The binder covers a broad surface of its target, a MaoC family dehydratase from Sphingomonadales: the exposed edge of a beta strand, a largely hydrophobic patch of helices beside it, and the surrounding loops. All structures and binding effects described here are computed, and none has been measured.

Target sequence: MTEPAAPQPAPEPAAAPEPAEALALFETLPVLGKGPYWQDLAPGLVGRTLRRTITEADLVGFIGVTGMTEAIFIDAAYPGAAIPGRLVPAALTQCLIEGMLFQTLIQGVGLALLEIHTRAHAPVRVGDSIWATVAIADIRPTSKLNRAIVTQEVTVFNQEGTRVLSYTVKRLAAGRP

Starting minibinder: GEVSFSIKILDYDELVFNDPSFGFSSFLGAKVRVTFKDDDGDGSEEMILPKNDPYAFLRILALLSSFSFFFRR

Predicted structure:
Amino acid sequence: MTEPAAPQPAPEPAAAPEPAEALALFETLPVLGKGPYWQDLAPGLVGRTLRRTITEADLVGFIGVTGMTEAIFIDAAYPGAAIPGRLVPAALTQCLIEGMLFQTLIQGVGLALLEIHTRAHAPVRVGDSIWATVAIADIRPTSKLNRAIVTQEVTVFNQEGTRVLSYTVKRLAAGRP
Amino acid sequence: GEVSFSIKILDYDELVFNDPSFGFSSFLGAKVRVTFKDDDGDGSEEMILPKNDPYAFLRILALLSSFSFFFRR
Repeated sequence: MTEPAAPQPAPEPAAAPEPAEALALFETLPVLGKGPYWQDLAPGLVGRTLRRTITEADLVGFIGVTGMTEAIFIDAAYPGAAIPGRLVPAALTQCLIEGMLFQTLIQGVGLALLEIHTRAHAPVRVGDSIWATVAIADIRPTSKLNRAIVTQEVTVFNQEGTRVLSYTVKRLAAGRP
Repeated sequence: GEVSFSIKILDYDELVFNDPSFGFSSFLGAKVRVTFKDDDGDGSEEMILPKNDPYAFLRILALLSSFSFFFRR
């Protein structure tokens, strides 16, 4: 009836920081992926985004947020469609590229979106993988508050290297403190 | 053919950029110019974005993009 000596309990996990200690880390640690200040930009190509696949979930989420419940977007067998497949609106393509830029080039330095001019060049479908190049076209410092209007040229390609979208965007950008 | 479209916030100047509260929410209630061009012609309109719909800018952008030649017959 005697049990064997109880197994030694597993070591306790390292103590978690108290909430106040955690909040101090939040205030003191740098944000990963901080974008460049306008002083650190120069005209010309900056780089490219990662490539990502556009999924059915992306399209359905976009339809839900925007209310674009037209038959062509919600009925894959819709007979009025000009070309087959689950077509992706240019605005969704643009939003996905912008999302990748928000985590890099724009992170912590993008203050406002001022202007977008977009051209749609070729169709995009669910299952396509998109990526973009970004070039700085202009940097115009403001007179106060250490800001600039930055004009960016974004060119979007699919997995075949086909240009599908291009856009010019003007943003108010932060300066180095 | 190709489709192009734009949205531009109007009625801002250096005084707006000198306001530290100017930022992401500044488009709510803003006057904008929207343009659209396709093979059939072009158009431009000015409008005031609703103050009570934070997705208004995105909805307009989505609507403009839905008129690409690949969606119509």

The binder's first strand pairs with target residues Leu114 to Ala120. Its first helix lies near target Thr142 and Ile149, and its second rests against target Phe62, Thr66 and Ala91. Each step mutates the template, meaning the best design so far, and is compared with it.

What does F24W do in the loop after the first helix? Binder Phe24 makes a backbone hydrogen bond with target Leu111.

Prediction: The mutant outperforms the starting design in silico and becomes the template. Trp24 keeps that bond and also reaches target Phe102, so the larger ring probably covers more hydrophobic surface.

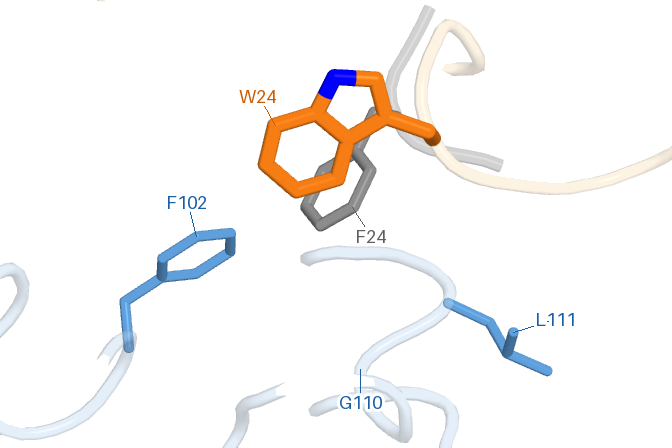
F24W near target Phe102, Gly110 and Leu111, with the old side chain gray, the new one orange and target residues blue. The close-ups each come from a single predicted structure, whose polar contacts are dashed; some don't hold up in repeat predictions, and the text doesn't count them.

How does F71Y fare in the binder's tail? Phe71 leans on target Ile72.

Prediction: It underperforms in silico and is dropped. Tyr71 gains many neighbors, including target Phe73, Leu87 and Val88, but binder Asp13 loses its salt bridge to target Arg140 and binder Tyr12 loses contacts. Those distant losses may outweigh the local gains.

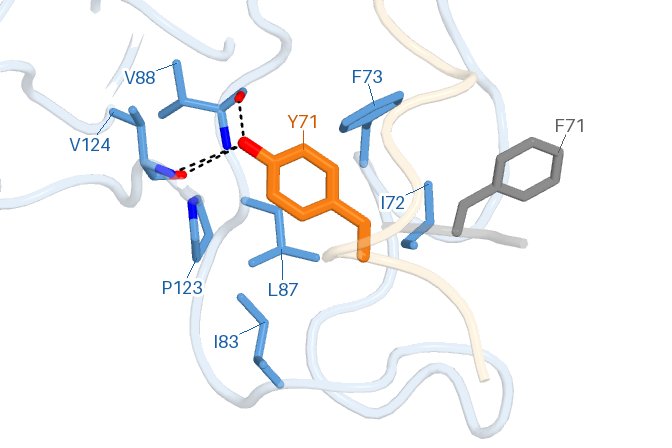
F71Y near target Ile72, Phe73, Leu87 and Val88, with the old binder laid onto the new pose.

What follows from V3I/V16E/S68K/F70M? Binder Val3 pairs with target Ala120, which Ser68 grazes. Val16 nestles among target Leu114, Ile149 and Leu172, and Phe70 lies against target Ala122 and Pro123.

Prediction: In silico, the set underperforms and is discarded. Ile3 keeps the pairing, but the other three make no lasting target contact. A charge at hydrophobic position 16 is a plausible cause, though it is not tested alone.

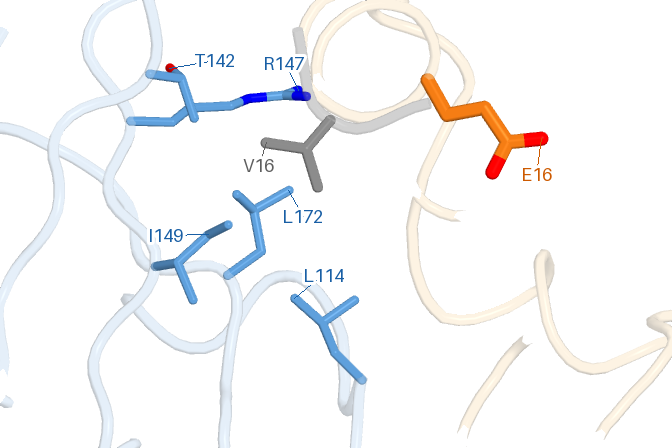
V16E near target Leu114, Ile149 and Leu172.

What about R59N/L61W/F70M/F71V, in the second helix and tail? Binder Arg59 rests on target Thr66 and Leu61 brushes target Ala91, while Phe70 meets target Ala122 and Pro123, and Phe71 target Ile72.

Prediction: This combination underperforms in silico, so the template stands. Trp61 hydrogen-bonds to target Gln94 and Val71 still reaches Ile72, but Asn59 and Met70 only skim the surface. Their lost packing may contribute.

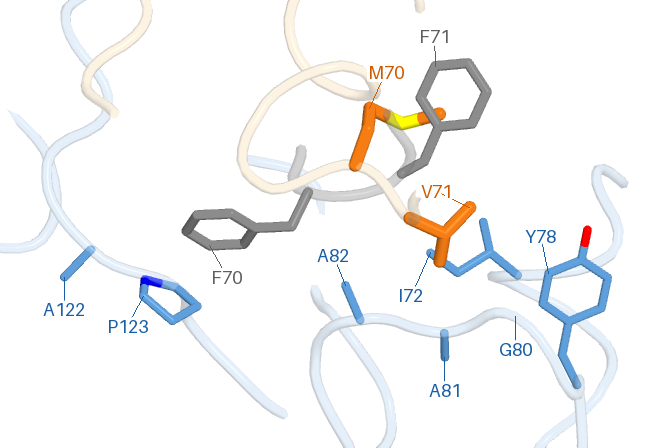
F70M/F71V near target Ile72, Ala82, Ala122 and Pro123.

How does the first helix respond to F17E? Binder Phe17 lies against target Arg140 and Thr142.

Prediction: Glutamate outperforms phenylalanine in silico and is carried forward. It stays against Thr142 and hydrogen-bonds to the side chain of target Ser143 and the backbone of Ser143 and Lys144. This polar loop offers hydrogen-bond donors, which likely suit a carboxylate better than a ring.

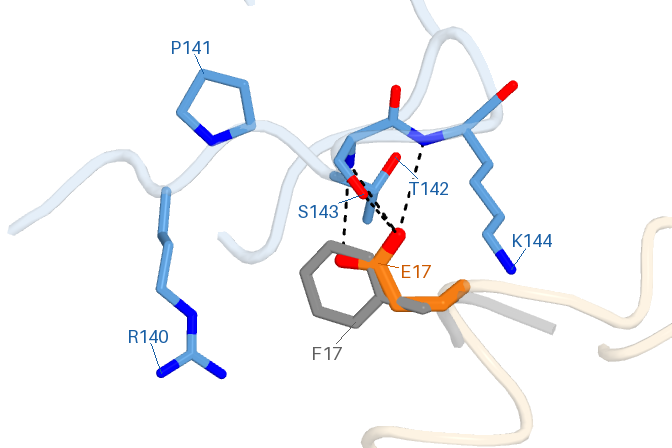
F17E near target Arg140, Thr142, Ser143 and Lys144.

What is the effect of Y55L, just before the second helix? Binder Tyr55 touches target Val65.

Prediction: The two designs roughly tie in silico, and Tyr55 stays. Leucine also reaches Val65, suggesting that either side chain can supply this small hydrophobic contact.

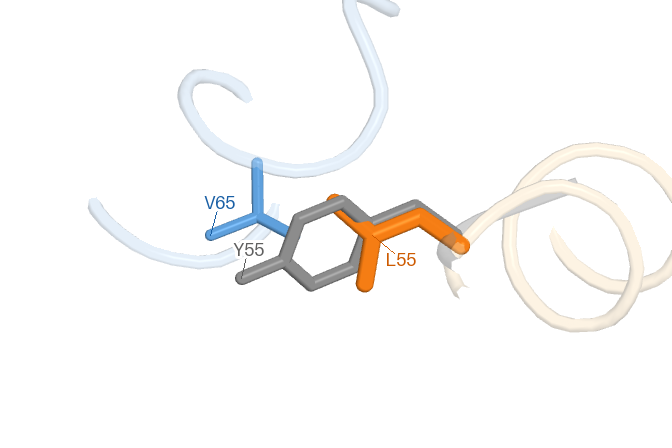
Y55L beside target Val65.

Where does F5Y/G41E/I60L/F71Y lead? Binder Phe5 meets target Thr118 through both backbone and side chain. Gly41, Ile60 and, in this template, Phe71 have no persistent target contact.

Prediction: Together they outperform the template in silico, and all four are kept. Tyr5 preserves the Thr118 contacts, while Glu41 and Leu60 stay off the target. Tyr71 settles against target Leu87 and Val88 and hydrogen-bonds to the backbone of Val88 and Ala90. That looks useful, but F71Y alone underperformed on an earlier template, so no single mutation can take the credit.

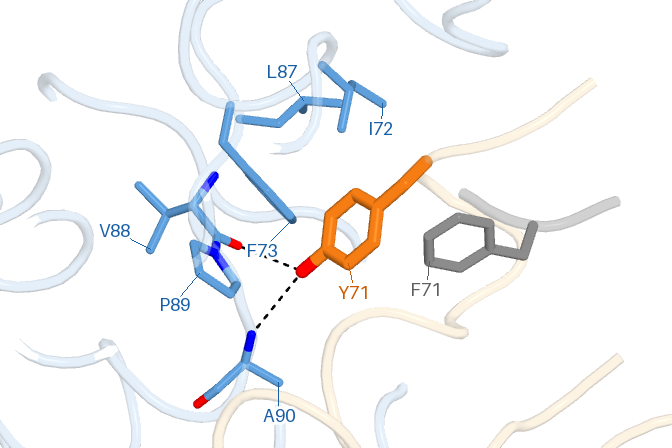
F71Y near target Leu87, Val88 and Ala90, with the old binder laid onto the new pose.

What happens with four phenylalanines, I9F/P20F/R59F/L61F? Binder Ile9 pairs with target Leu114, Pro20 touches target Leu145, Arg59 engages target Val65 and Thr66, and Leu61 meets target Ala91.

Prediction: The design underperforms by a wide margin in silico and is set aside. No reliable bound arrangement emerges, so its contacts cannot be read. The rings might crowd the interface or disturb the binder's fold.

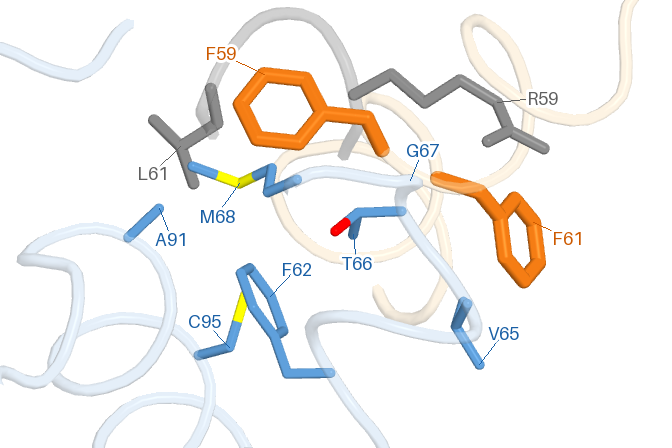
R59F/L61F near target Val65, Thr66 and Ala91.

What does Y5G do to the binder's first strand? Tyr5 rests against target Thr118 and shares a backbone hydrogen bond with it.

Prediction: Glycine underperforms in silico, and tyrosine remains. The backbone bond survives, but the side-chain packing is gone. Glycine's flexibility may also destabilize the strand.

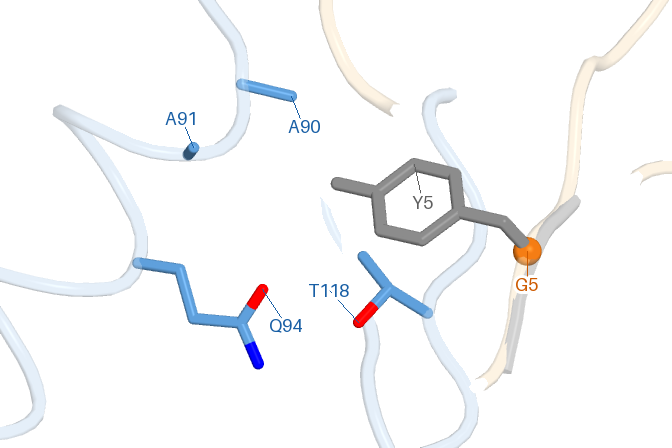
Y5G near target Ala90, Ala91, Gln94 and Thr118.

How does L15K play out in the first helix? Binder Leu15 makes only glancing contact with target Arg147.

Prediction: The mutant falls far behind, underperforming sharply in silico, and is rejected. Lys15 holds no target contact, and binder Tyr12 shifts from target Leu114 and Glu115 toward Leu113. The leucine may help position its helix, since its own contact hardly explains so large an effect.

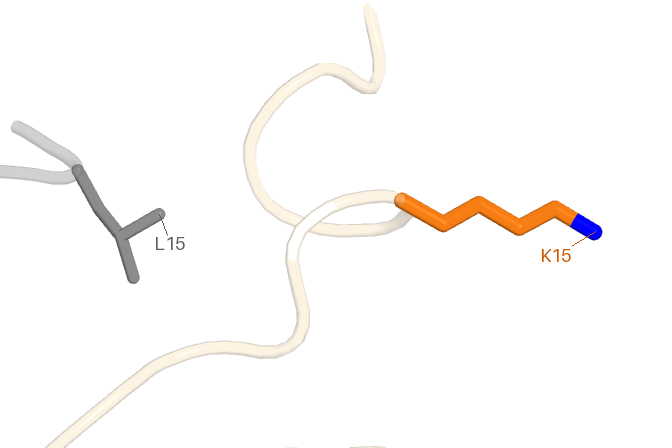
L15K, with the old binder laid onto the new pose and no target residue close enough to draw.

What comes of F69S in the tail? Binder Phe69 just brushes target Ala82.

Prediction: In silico it performs about level with the template, which is retained. Ser69 does not engage the target, and the ring apparently adds little to predicted binding.

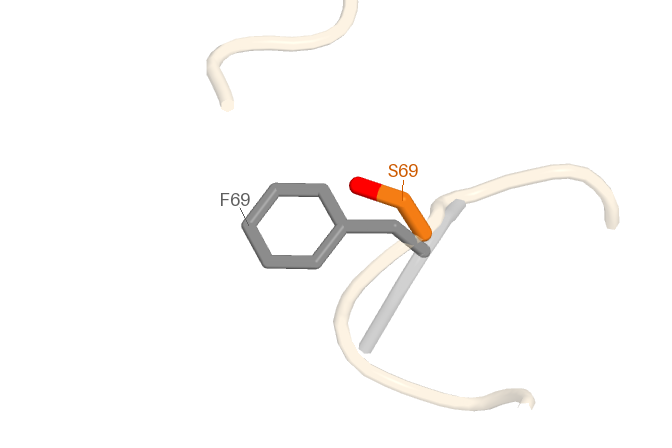
F69S, with no target residue close enough to draw.

How does G23Y/R59T/L61N/Y71I compare? Binder Gly23 grazes target Leu111 and Ala112. Arg59 engages target Val65 and Thr66, Leu61 touches target Ala91, and Tyr71 grips the target around Val88.

Prediction: The group underperforms in silico and goes no further. Tyr23 meets Leu111 and Asn61 hydrogen-bonds to target Gln94, but Thr59 scarcely reaches Thr66 and Ile71 loses hold of the target. Binder Trp24 also gives up some contacts, so the blame cannot be assigned.

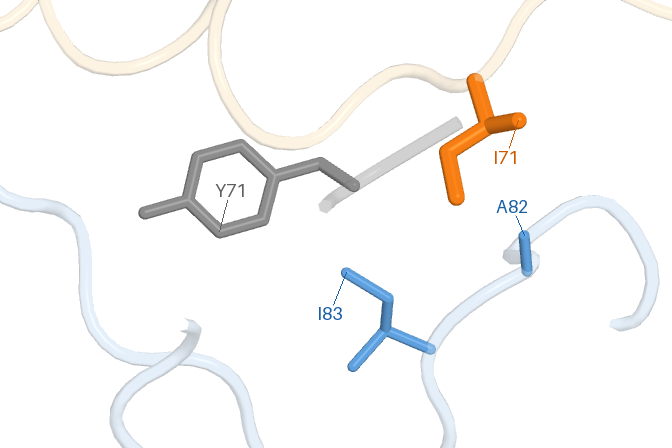
Y71I near target Ala82 and Ile83, with the old binder laid onto the new pose.

What does Y55L do on the current template? Binder Tyr55 still touches target Val65.

Prediction: Again there is essentially no change in silico, and the template stays. Leu55 keeps the contact, consistent with a tolerant position.

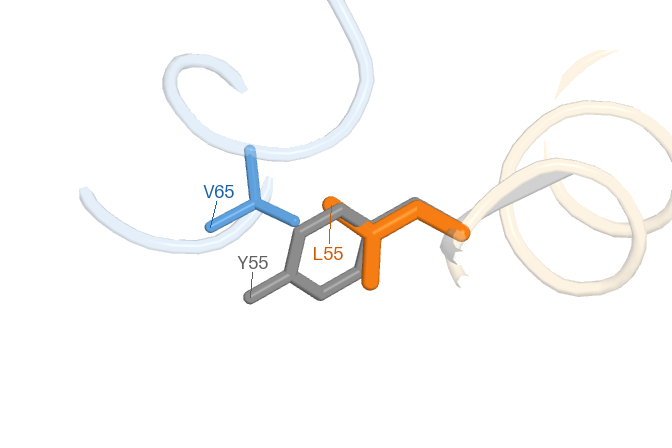
Y55L next to target Val65.

How does the first strand take S4P? Binder Ser4 lies against target Arg119.

Prediction: Proline underperforms severely in silico and is not kept. It still touches Arg119, but neighboring binder Val3 loses its backbone hydrogen bond to target Ala120. Proline has a constrained backbone and no amide hydrogen, which probably distorts the strand.

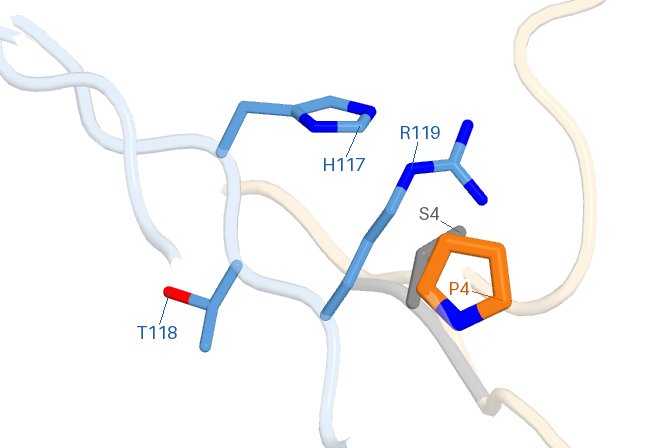
S4P opposite target His117, Thr118 and Arg119.

What does F27W change? Binder Phe27, in a loop, sits against target Leu113.

Prediction: The result is roughly even in silico, so Phe27 remains. Trp27 keeps the contact, reaches target Leu114 and hydrogen-bonds to the Leu113 backbone. The contacts do not explain why these additions bring no clear gain.

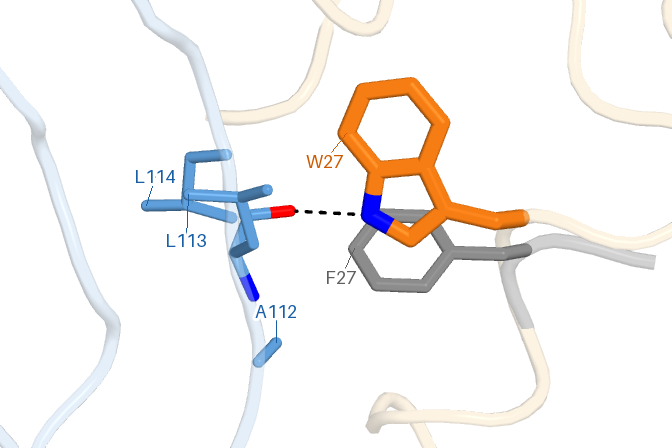
F27W near target Ala112, Leu113 and Leu114.

The best design overall carries F5Y/F17E/F24W/G41E/I60L/F71Y. It far outperforms the start in silico, and its interface is modelled with confidence.

Final sequence: GEVSYSIKILDYDELVENDPSFGWSSFLGAKVRVTFKDDDEDGSEEMILPKNDPYAFLRLLALLSSFSFFYRR

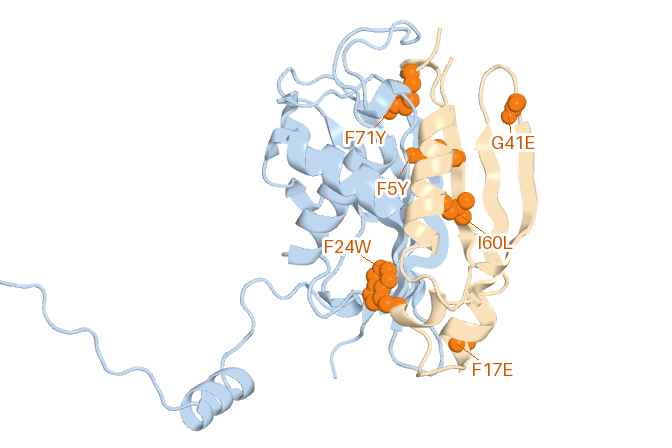
The final complex, with the target pale blue, the binder pale orange and side chains that differ from the start as orange spheres.

For this target, the predictions favor an unbroken binder strand pairing through positions 3, 5, 7 and 9 with target Ala120, Thr118, Ile116 and Leu114, with an aromatic side chain at 5. The best-supported choices are tryptophan at binder position 24, against target Phe102, and glutamate at 17, facing the polar loop around target Ser143.

The favored model also places hydrophobic binder residues Val16 against target Leu114 and Ile149, and Leu58 and Ala62 against target Phe62 and Thr66. Binder Asp13 forms a salt bridge with target Arg140. Tyrosine at binder position 71 appears to depend on context, while 27, 55 and 69 tolerate the substitutions tried.

The predictions argue against proline at binder position 4, glycine at 5 and lysine at 15. Less certainly, they discourage a charge at 16, replacing Arg59 and Leu61 together, or adding several bulky rings at once.